The target was the CRISPR type III-B/RAMP module-associated protein Cmr5, from a Candidatus Aenigmatarchaeota archaeon.

Target sequence: MKPQKNNKGNEVRRRKTVGFSSSKGDVTKAQDLALAVTNLISLEEHLAFTAMKTGNSDFHEMAKAVRKIRIMCLRNLIGEPAGELWCSSKHALSAMMRLFEVASKEEGKKCEEYMKAAFDLYQLFWLFKEIGNDGTKTKKA

Starting minibinder: QLLRHFRRVMDAVFDIEANYAGDPDAMVEALRRYFASFDDSPEGRRMRRIMRRLLRDQFGFTDAELDEIFAGR

Predicted complex (target, then binder):
Amino acid sequence: MKPQKNNKGNEVRRRKTVGFSSSKGDVTKAQDLALAVTNLISLEEHLAFTAMKTGNSDFHEMAKAVRKIRIMCLRNLIGEPAGELWCSSKHALSAMMRLFEVASKEEGKKCEEYMKAAFDLYQLFWLFKEIGNDGTKTKKA
Amino acid sequence: QLLRHFRRVMDAVFDIEANYAGDPDAMVEALRRYFASFDDSPEGRRMRRIMRRLLRDQFGFTDAELDEIFAGR
């Protein structure tokens, strides 16, 4: 009699999936904003690449406009942290997005490895946000 | 070693959420027991503060649920 193993694989997938949606089902406002910032970073990069590819500086001006929106959104999300935490937070979200893209083009164990790395970066972003908030709260005015 | 501690805590939180999915009262109680096991060191208090905000912001726990989980800490 062979043991059934399908449930263990499903449990791993559920934990990865739960990273964006909790057991409560709703994506919070803060998570929506973090994912919006992630998408704005991608749009900013795409417009910059399109400007270089086409030679049309209108796309560069569009990238600048998107950058202003992304800066406002990221500030609303993480507040006024030290400059290193600002850069680290932005890069963690950017790297996470790129790893999700790589994972979507892989199969099996490689896909799972990149998905885990992307999820770890997402959780690291949340840690950076809390470190910045904790430090800001403890400073004297 | 903040990052190593954070990863362990997040793994535990996700495991508890998976094990008690569909039973919110049991999930809150399991989380309460888990965070009650933290020592009263500066590092333990810092991690509890971090996790209170994360459970609200990332997981959507209500203030009433968080008060139970952290027992007013």

Every structure and every change in binding described here was predicted, not measured.

## Candidate 1

We began in the binder's first helix with L2D and R7H. Leu2 rested against the target's Ile131, and Arg7 grazed its Asp120. Predicted affinity fell sharply, and the starting design remained the running best. No reliable bound structure emerged, perhaps because a charged aspartate was a poor partner for isoleucine.

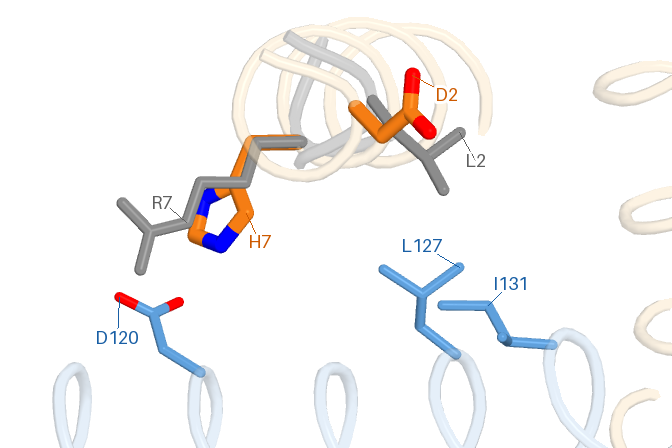
L2D and R7H are overlaid on the earlier pose, old side chains gray and new ones orange, with target Asp120, Leu127 and Ile131 in blue. Here and below, any dashes link polar atoms that lie close in one sampled model; the discussion ignores those that don't recur across predictions.

## Candidate 2

F14V and D15P changed the same helix, where Phe14 lay against target Phe119 and Gln123, and Asp15 brushed target Arg15. The candidate ranked lower and was dropped. Its placement was uncertain, but valine offered less packing surface, and proline may have disrupted the helix.

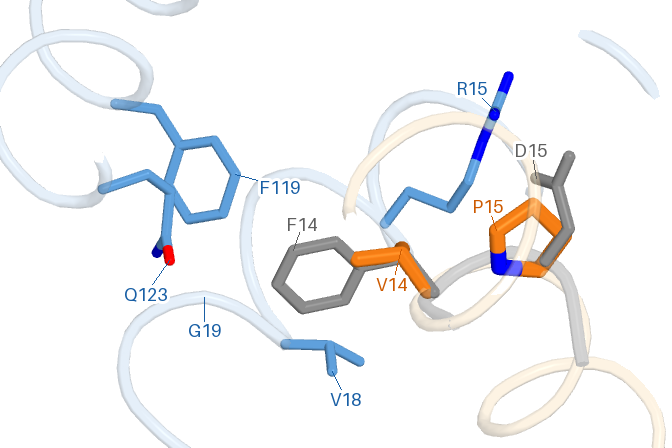
F14V and D15P are overlaid on the earlier pose near target Arg15, Phe119 and Gln123.

## Candidate 3

L54F and D57E took us to the binder's third helix. Leu54 touched target Trp126 and Glu130, while Asp57 contacted target Thr28 and Ala30 and formed a salt bridge with Lys129. The pair was predicted to be deleterious and was discarded. Without a dependable model, crowding by the larger side chains was only a guess.

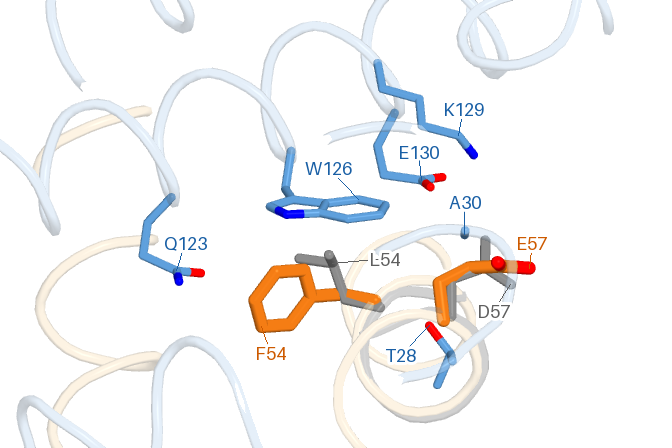
L54F and D57E are overlaid on the earlier pose beside target Trp126, Lys129 and Glu130.

## Candidate 4

Next came R49M and G60A. Arg49, in the third helix, paired with target Asp134, and Gly60, in a loop, skimmed target Lys24 and Thr28. The change was predicted to be neutral and was not kept. Ala60 stayed in light contact, while the salt bridge and two hydrogen bonds elsewhere vanished, suggesting that this bridge was dispensable.

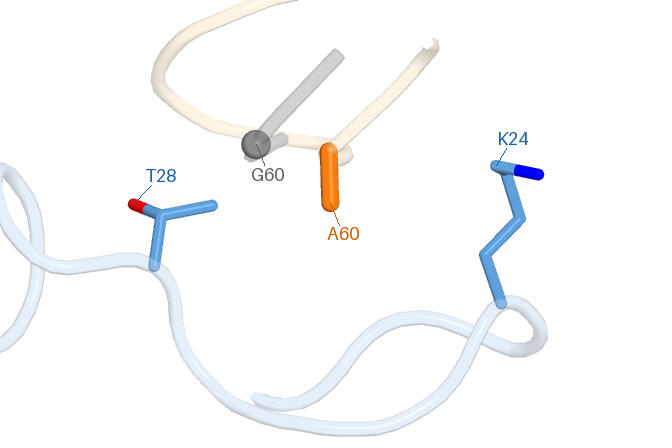
G60A is shown with target Lys24 and Thr28.

## Candidate 5

Q58H and F59L altered the end of the third helix. Gln58 hydrogen-bonded to target Gln31 and Gln123, and the Phe59 backbone to target Ser22. This candidate was inferior by the score and was set aside. It could not be placed reliably, which left the cause open.

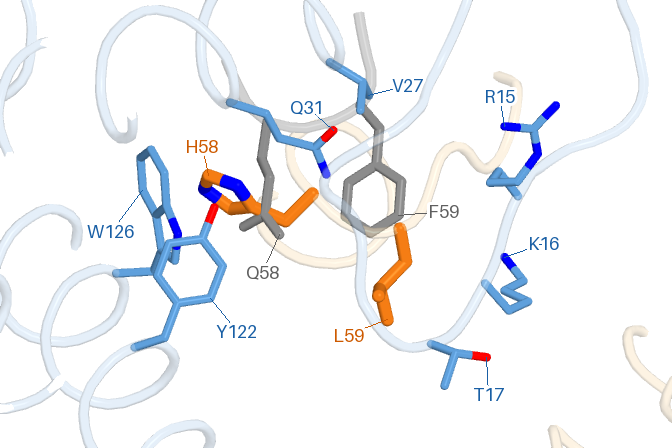
Q58H and F59L appear with target residues including Gln31, Tyr122 and Trp126.

## Candidate 6

F6Y and Q58R involved both helices. Phe6 nestled against target Gln123 and Leu127, and Gln58 linked target Gln31 and Gln123. Predicted affinity rose, making this the running best.

Tyr6 kept the packing and added a hydrogen bond to the backbone of target Gln123. Arg58 retained target Gln31, reached the backbone of Gly19, and lay against Tyr122 and Trp126. Tyrosine's hydroxyl and arginine's long reach and liking for aromatic rings could each have helped.

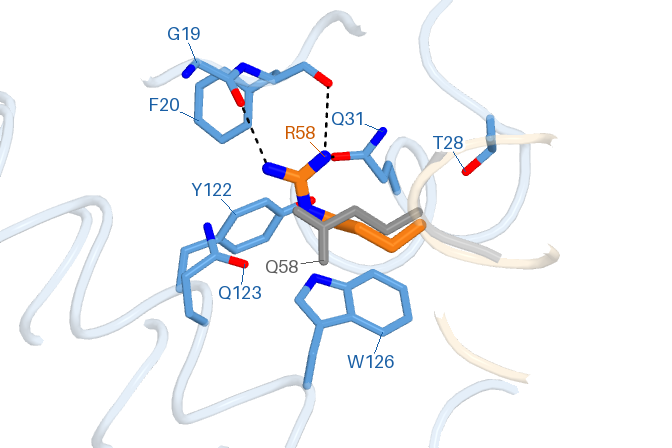
Q58R is shown among target Gly19, Gln31, Tyr122 and Trp126.

## Candidate 7

R46A and E65H replaced two charged residues: Arg46 in the third helix paired with target Asp134, and Glu65 in the fourth with target Lys24. The candidate ranked far lower and was dropped. No trustworthy pose resulted, though losing one or both salt bridges was a plausible cause.

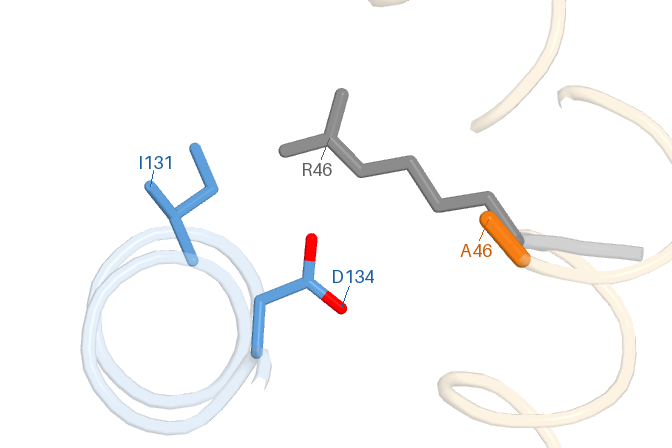
R46A is overlaid on the earlier pose near target Ile131 and Asp134.

## Candidate 8

R53G came alone, removing a third-helix side chain that leaned on target Glu130 and formed a salt bridge with it. The mutation was predicted to be beneficial and was carried forward. Gly53 hardly reached Glu130, but binder Ala18 gained contact with target Lys16. Glycine usually destabilizes helices, so shedding bulk may have compensated by letting the binder settle better.

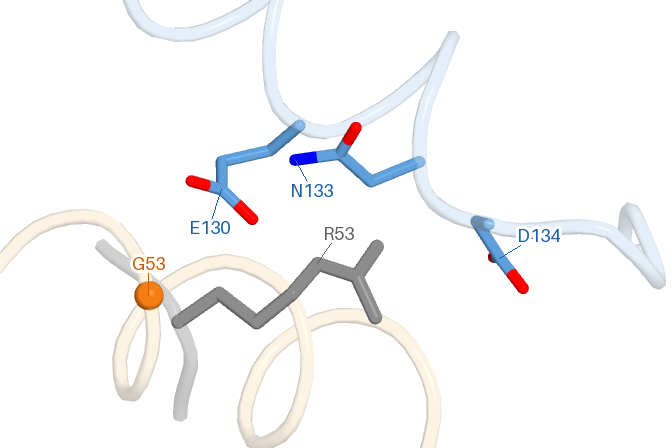
R53G appears beside target Glu130, Asn133 and Asp134.

## Candidate 9

F61H and E65R both concerned target Lys24, which touched the binder's loop residue Phe61 and paired with its Glu65. Predicted affinity fell steeply, so the running best stood. Neither new residue held a contact, and the binder shifted, separating its Tyr6 from target Gln123 and its Leu2 from target Ile131. Repulsion between arginine and lysine may have contributed, as may the lost packing.

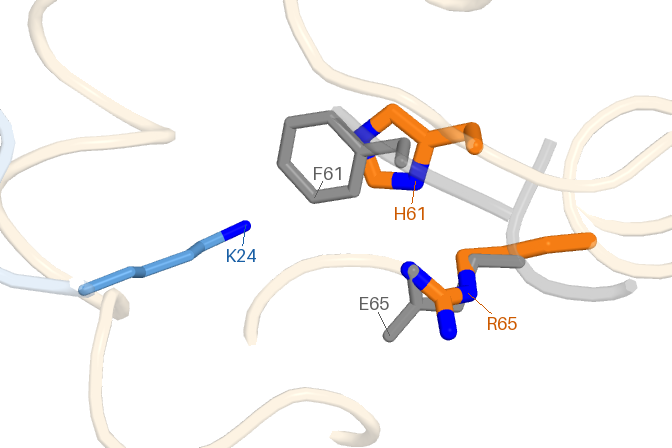
F61H and E65R are shown with target Lys24.

## Candidate 10

E43V and D57W both fell in the third helix. Glu43 had no lasting partner, whereas Asp57 engaged target Thr28, Ala30, Trp126 and Lys129. The pair was far inferior by the score and was discarded. The pose was unresolved, but tryptophan could not supply the salt bridge to Lys129 and was probably too bulky.

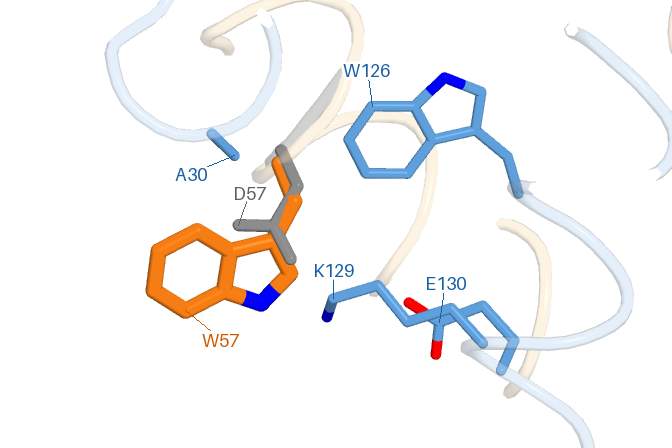
D57W is overlaid on the earlier pose among target Ala30, Trp126, Lys129 and Glu130.

## Candidate 11

G44S and L54V stayed in that helix, where Gly44 made no stable contact and Leu54 rested on target Trp126. The candidate ranked higher and became the running best. Val54 still met Trp126, and Ser44 found no partner. Binder Arg58 gained a hydrogen bond to the backbone of target Phe20, while binder Ala18 left target Lys16. A smaller residue at 54 may have eased the fit, though neither mutation was tested alone.

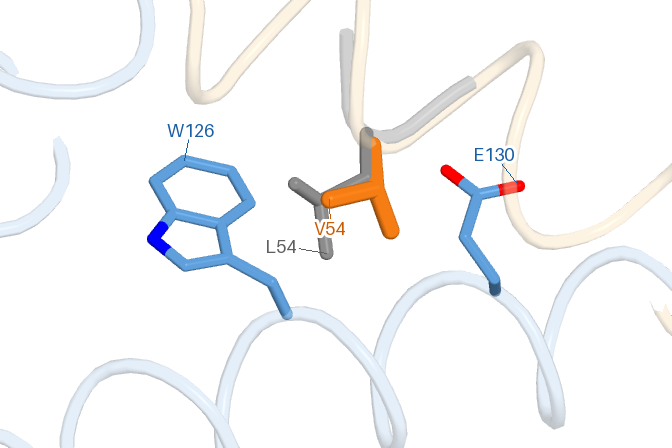
L54V appears beside target Trp126 and Glu130.

## Candidate 12

D63E lengthened a fourth-helix residue with no consistent target contact. Predicted affinity was essentially unchanged, and the mutation was not kept. Glu63 also lacked a partner, so preserving the charge there presumably altered little.

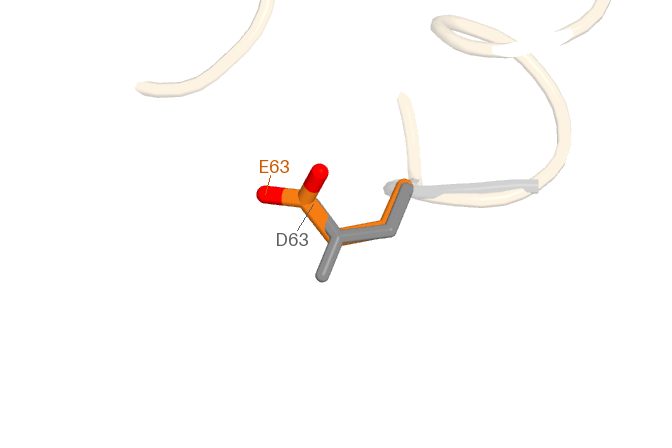
D63E is shown with no target residue near enough to draw.

## Candidate 13

D11P was combined with the reversion G53R. Asp11, in the first helix, formed a salt bridge with target Lys16, and Gly53 grazed target Glu130. The combination was predicted to be strongly deleterious and was dropped. Arg53 recovered its bridge, but Pro11 held no contact, and binder Phe14 and Val54 lost target Val18 and Trp126, respectively. Proline likely distorted the helix, and arginine had already ranked below glycine at 53.

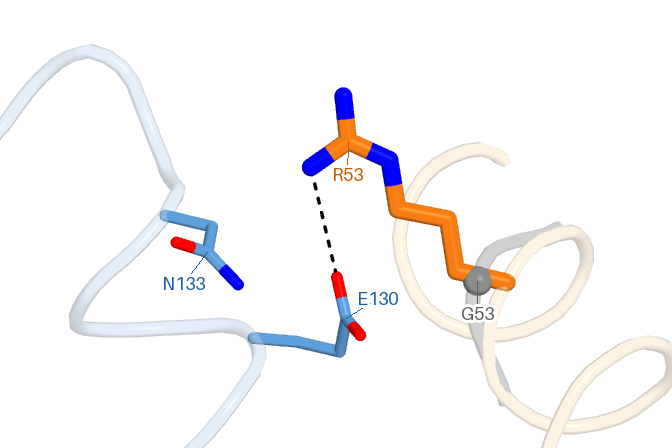
G53R appears with target Glu130 and Asn133.

## Candidate 14

N19R and E68R added positive charge to the first and fourth helices. Asn19 brushed target Arg14, and Glu68 had no regular partner. The candidate ranked about level, leaving the running best in place. Neither arginine engaged the target, and binder Phe14 lost target Val18. Both mutated positions seemed peripheral.

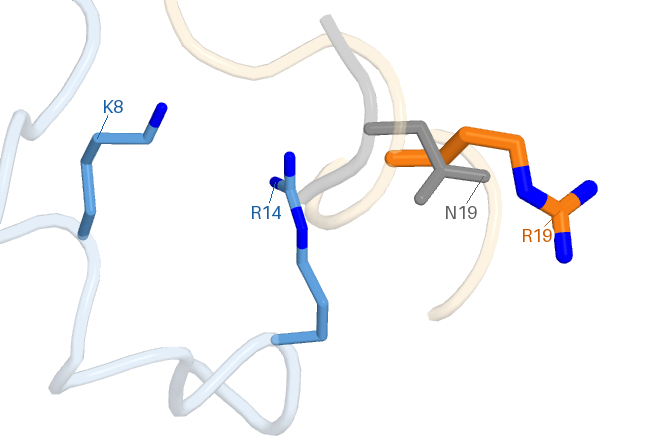
N19R is shown near target Lys8 and Arg14.

## Candidate 15

Y6F and M10Q changed two first-helix residues lying against target Gln123, with Tyr6 also bonding to its backbone. Predicted affinity fell a long way, and neither was retained. Both replacements still touched Gln123, but the hydrogen bond disappeared, as did packing of binder Phe14 and Glu17 on target Val18 and Ser22. The missing hydroxyl, the more polar residue at 10, or both could have been responsible.

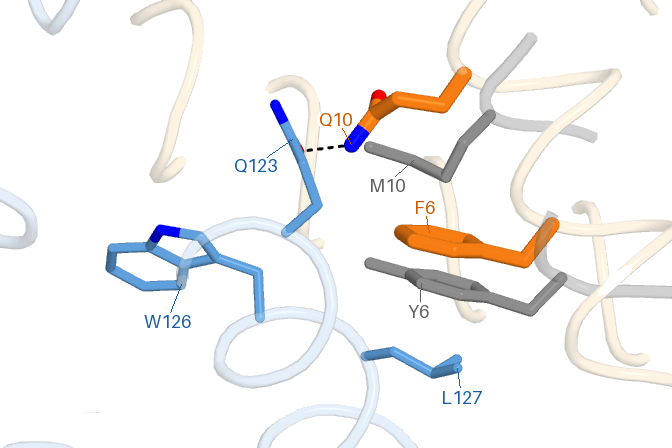
Y6F and M10Q appear beside target Gln123, Trp126 and Leu127.

## Candidate 16

D57W returned, now with G60S. Asp57 paired with target Lys129, and Gly60 lightly touched target Lys24 and Thr28. This candidate ranked far lower and was discarded. Again no credible pose emerged, and two such results pointed toward the shared tryptophan without isolating it.

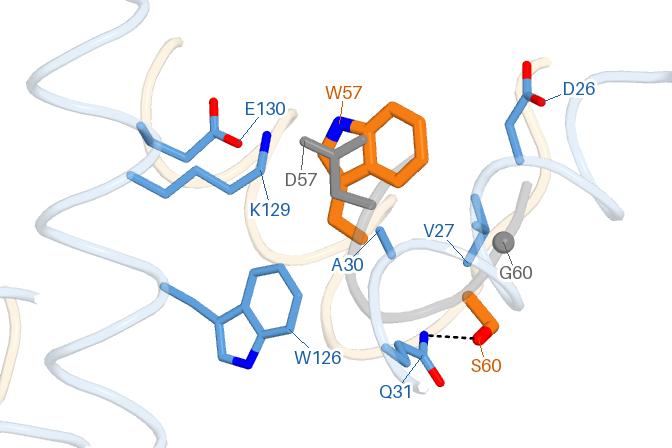
D57W and G60S are overlaid on the earlier pose near target Ala30, Trp126 and Lys129.

## Candidate 17

E17I and M51A altered the first and third helices. Glu17 touched target Ser22 and hydrogen-bonded to Ser23, while Met51 had no persistent contact. The candidate was superior by the score and became the running best.

Ile17 rested on Ser23 without those bonds. The backbone of binder Phe59 switched its hydrogen bonding from target Ser22 to Ser23, and that of binder Gly60 bonded to target Lys24, although binder Phe14 and Arg58 lost contacts with target Gln123. Removing the glutamate may have freed Ser23 for its new partner, but M51A could also have contributed.

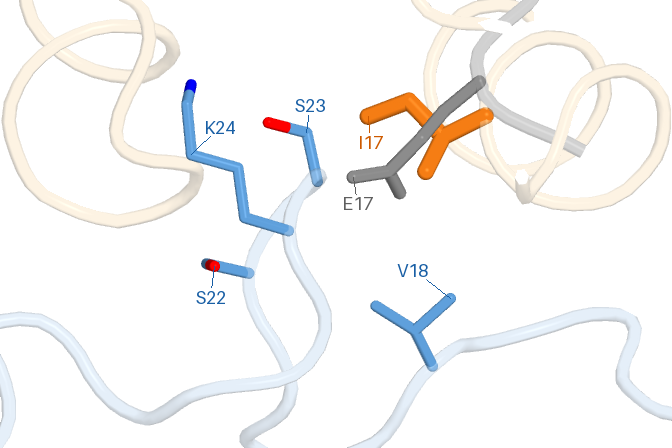
E17I is shown with target Val18, Ser22, Ser23 and Lys24.

## What the predictions favored

Candidate 17 was the overall best and ranked far higher than the start, carrying F6Y, E17I, G44S, M51A, R53G, L54V and Q58R.

Final sequence: QLLRHYRRVMDAVFDIIANYAGDPDAMVEALRRYFASFDDSPESRRMRRIARGVLRDRFGFTDAELDEIFAGR

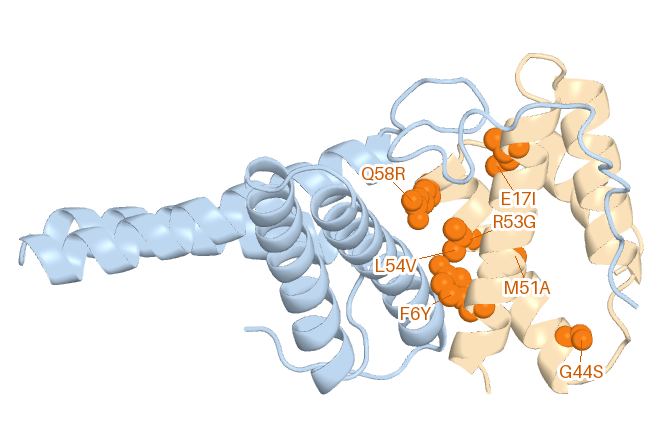
The final complex has the target in pale blue and the binder in pale orange, with side chains that differ from the start as orange spheres.

Along the binder's first helix, the predictions favored largely hydrophobic side chains: Leu2 against target Ile131, Met10 against Gln123, Phe14 against Val18 and Ile17 against Ser23. Binder Tyr6 combined packing on target Gln123 and Leu127 with a hydrogen bond to the target's backbone.

In the third helix, they favored glycine at 53, a compact valine at 54 against target Trp126, aspartate at 57 for target Lys129, and arginine at 58 against target Tyr122 and Trp126. Beyond these, the binder's backbone at 59 and 60 bonded to target Ser23 and Lys24, its Phe61 packed alongside, and its Glu65 supplied a negative charge for that lysine.

Most mutations came in pairs, so the warnings were tentative. The predictions disfavored proline in the first helix, polar replacements at 2 and 10, larger residues at 54 and 57, and loss of the acid at 65.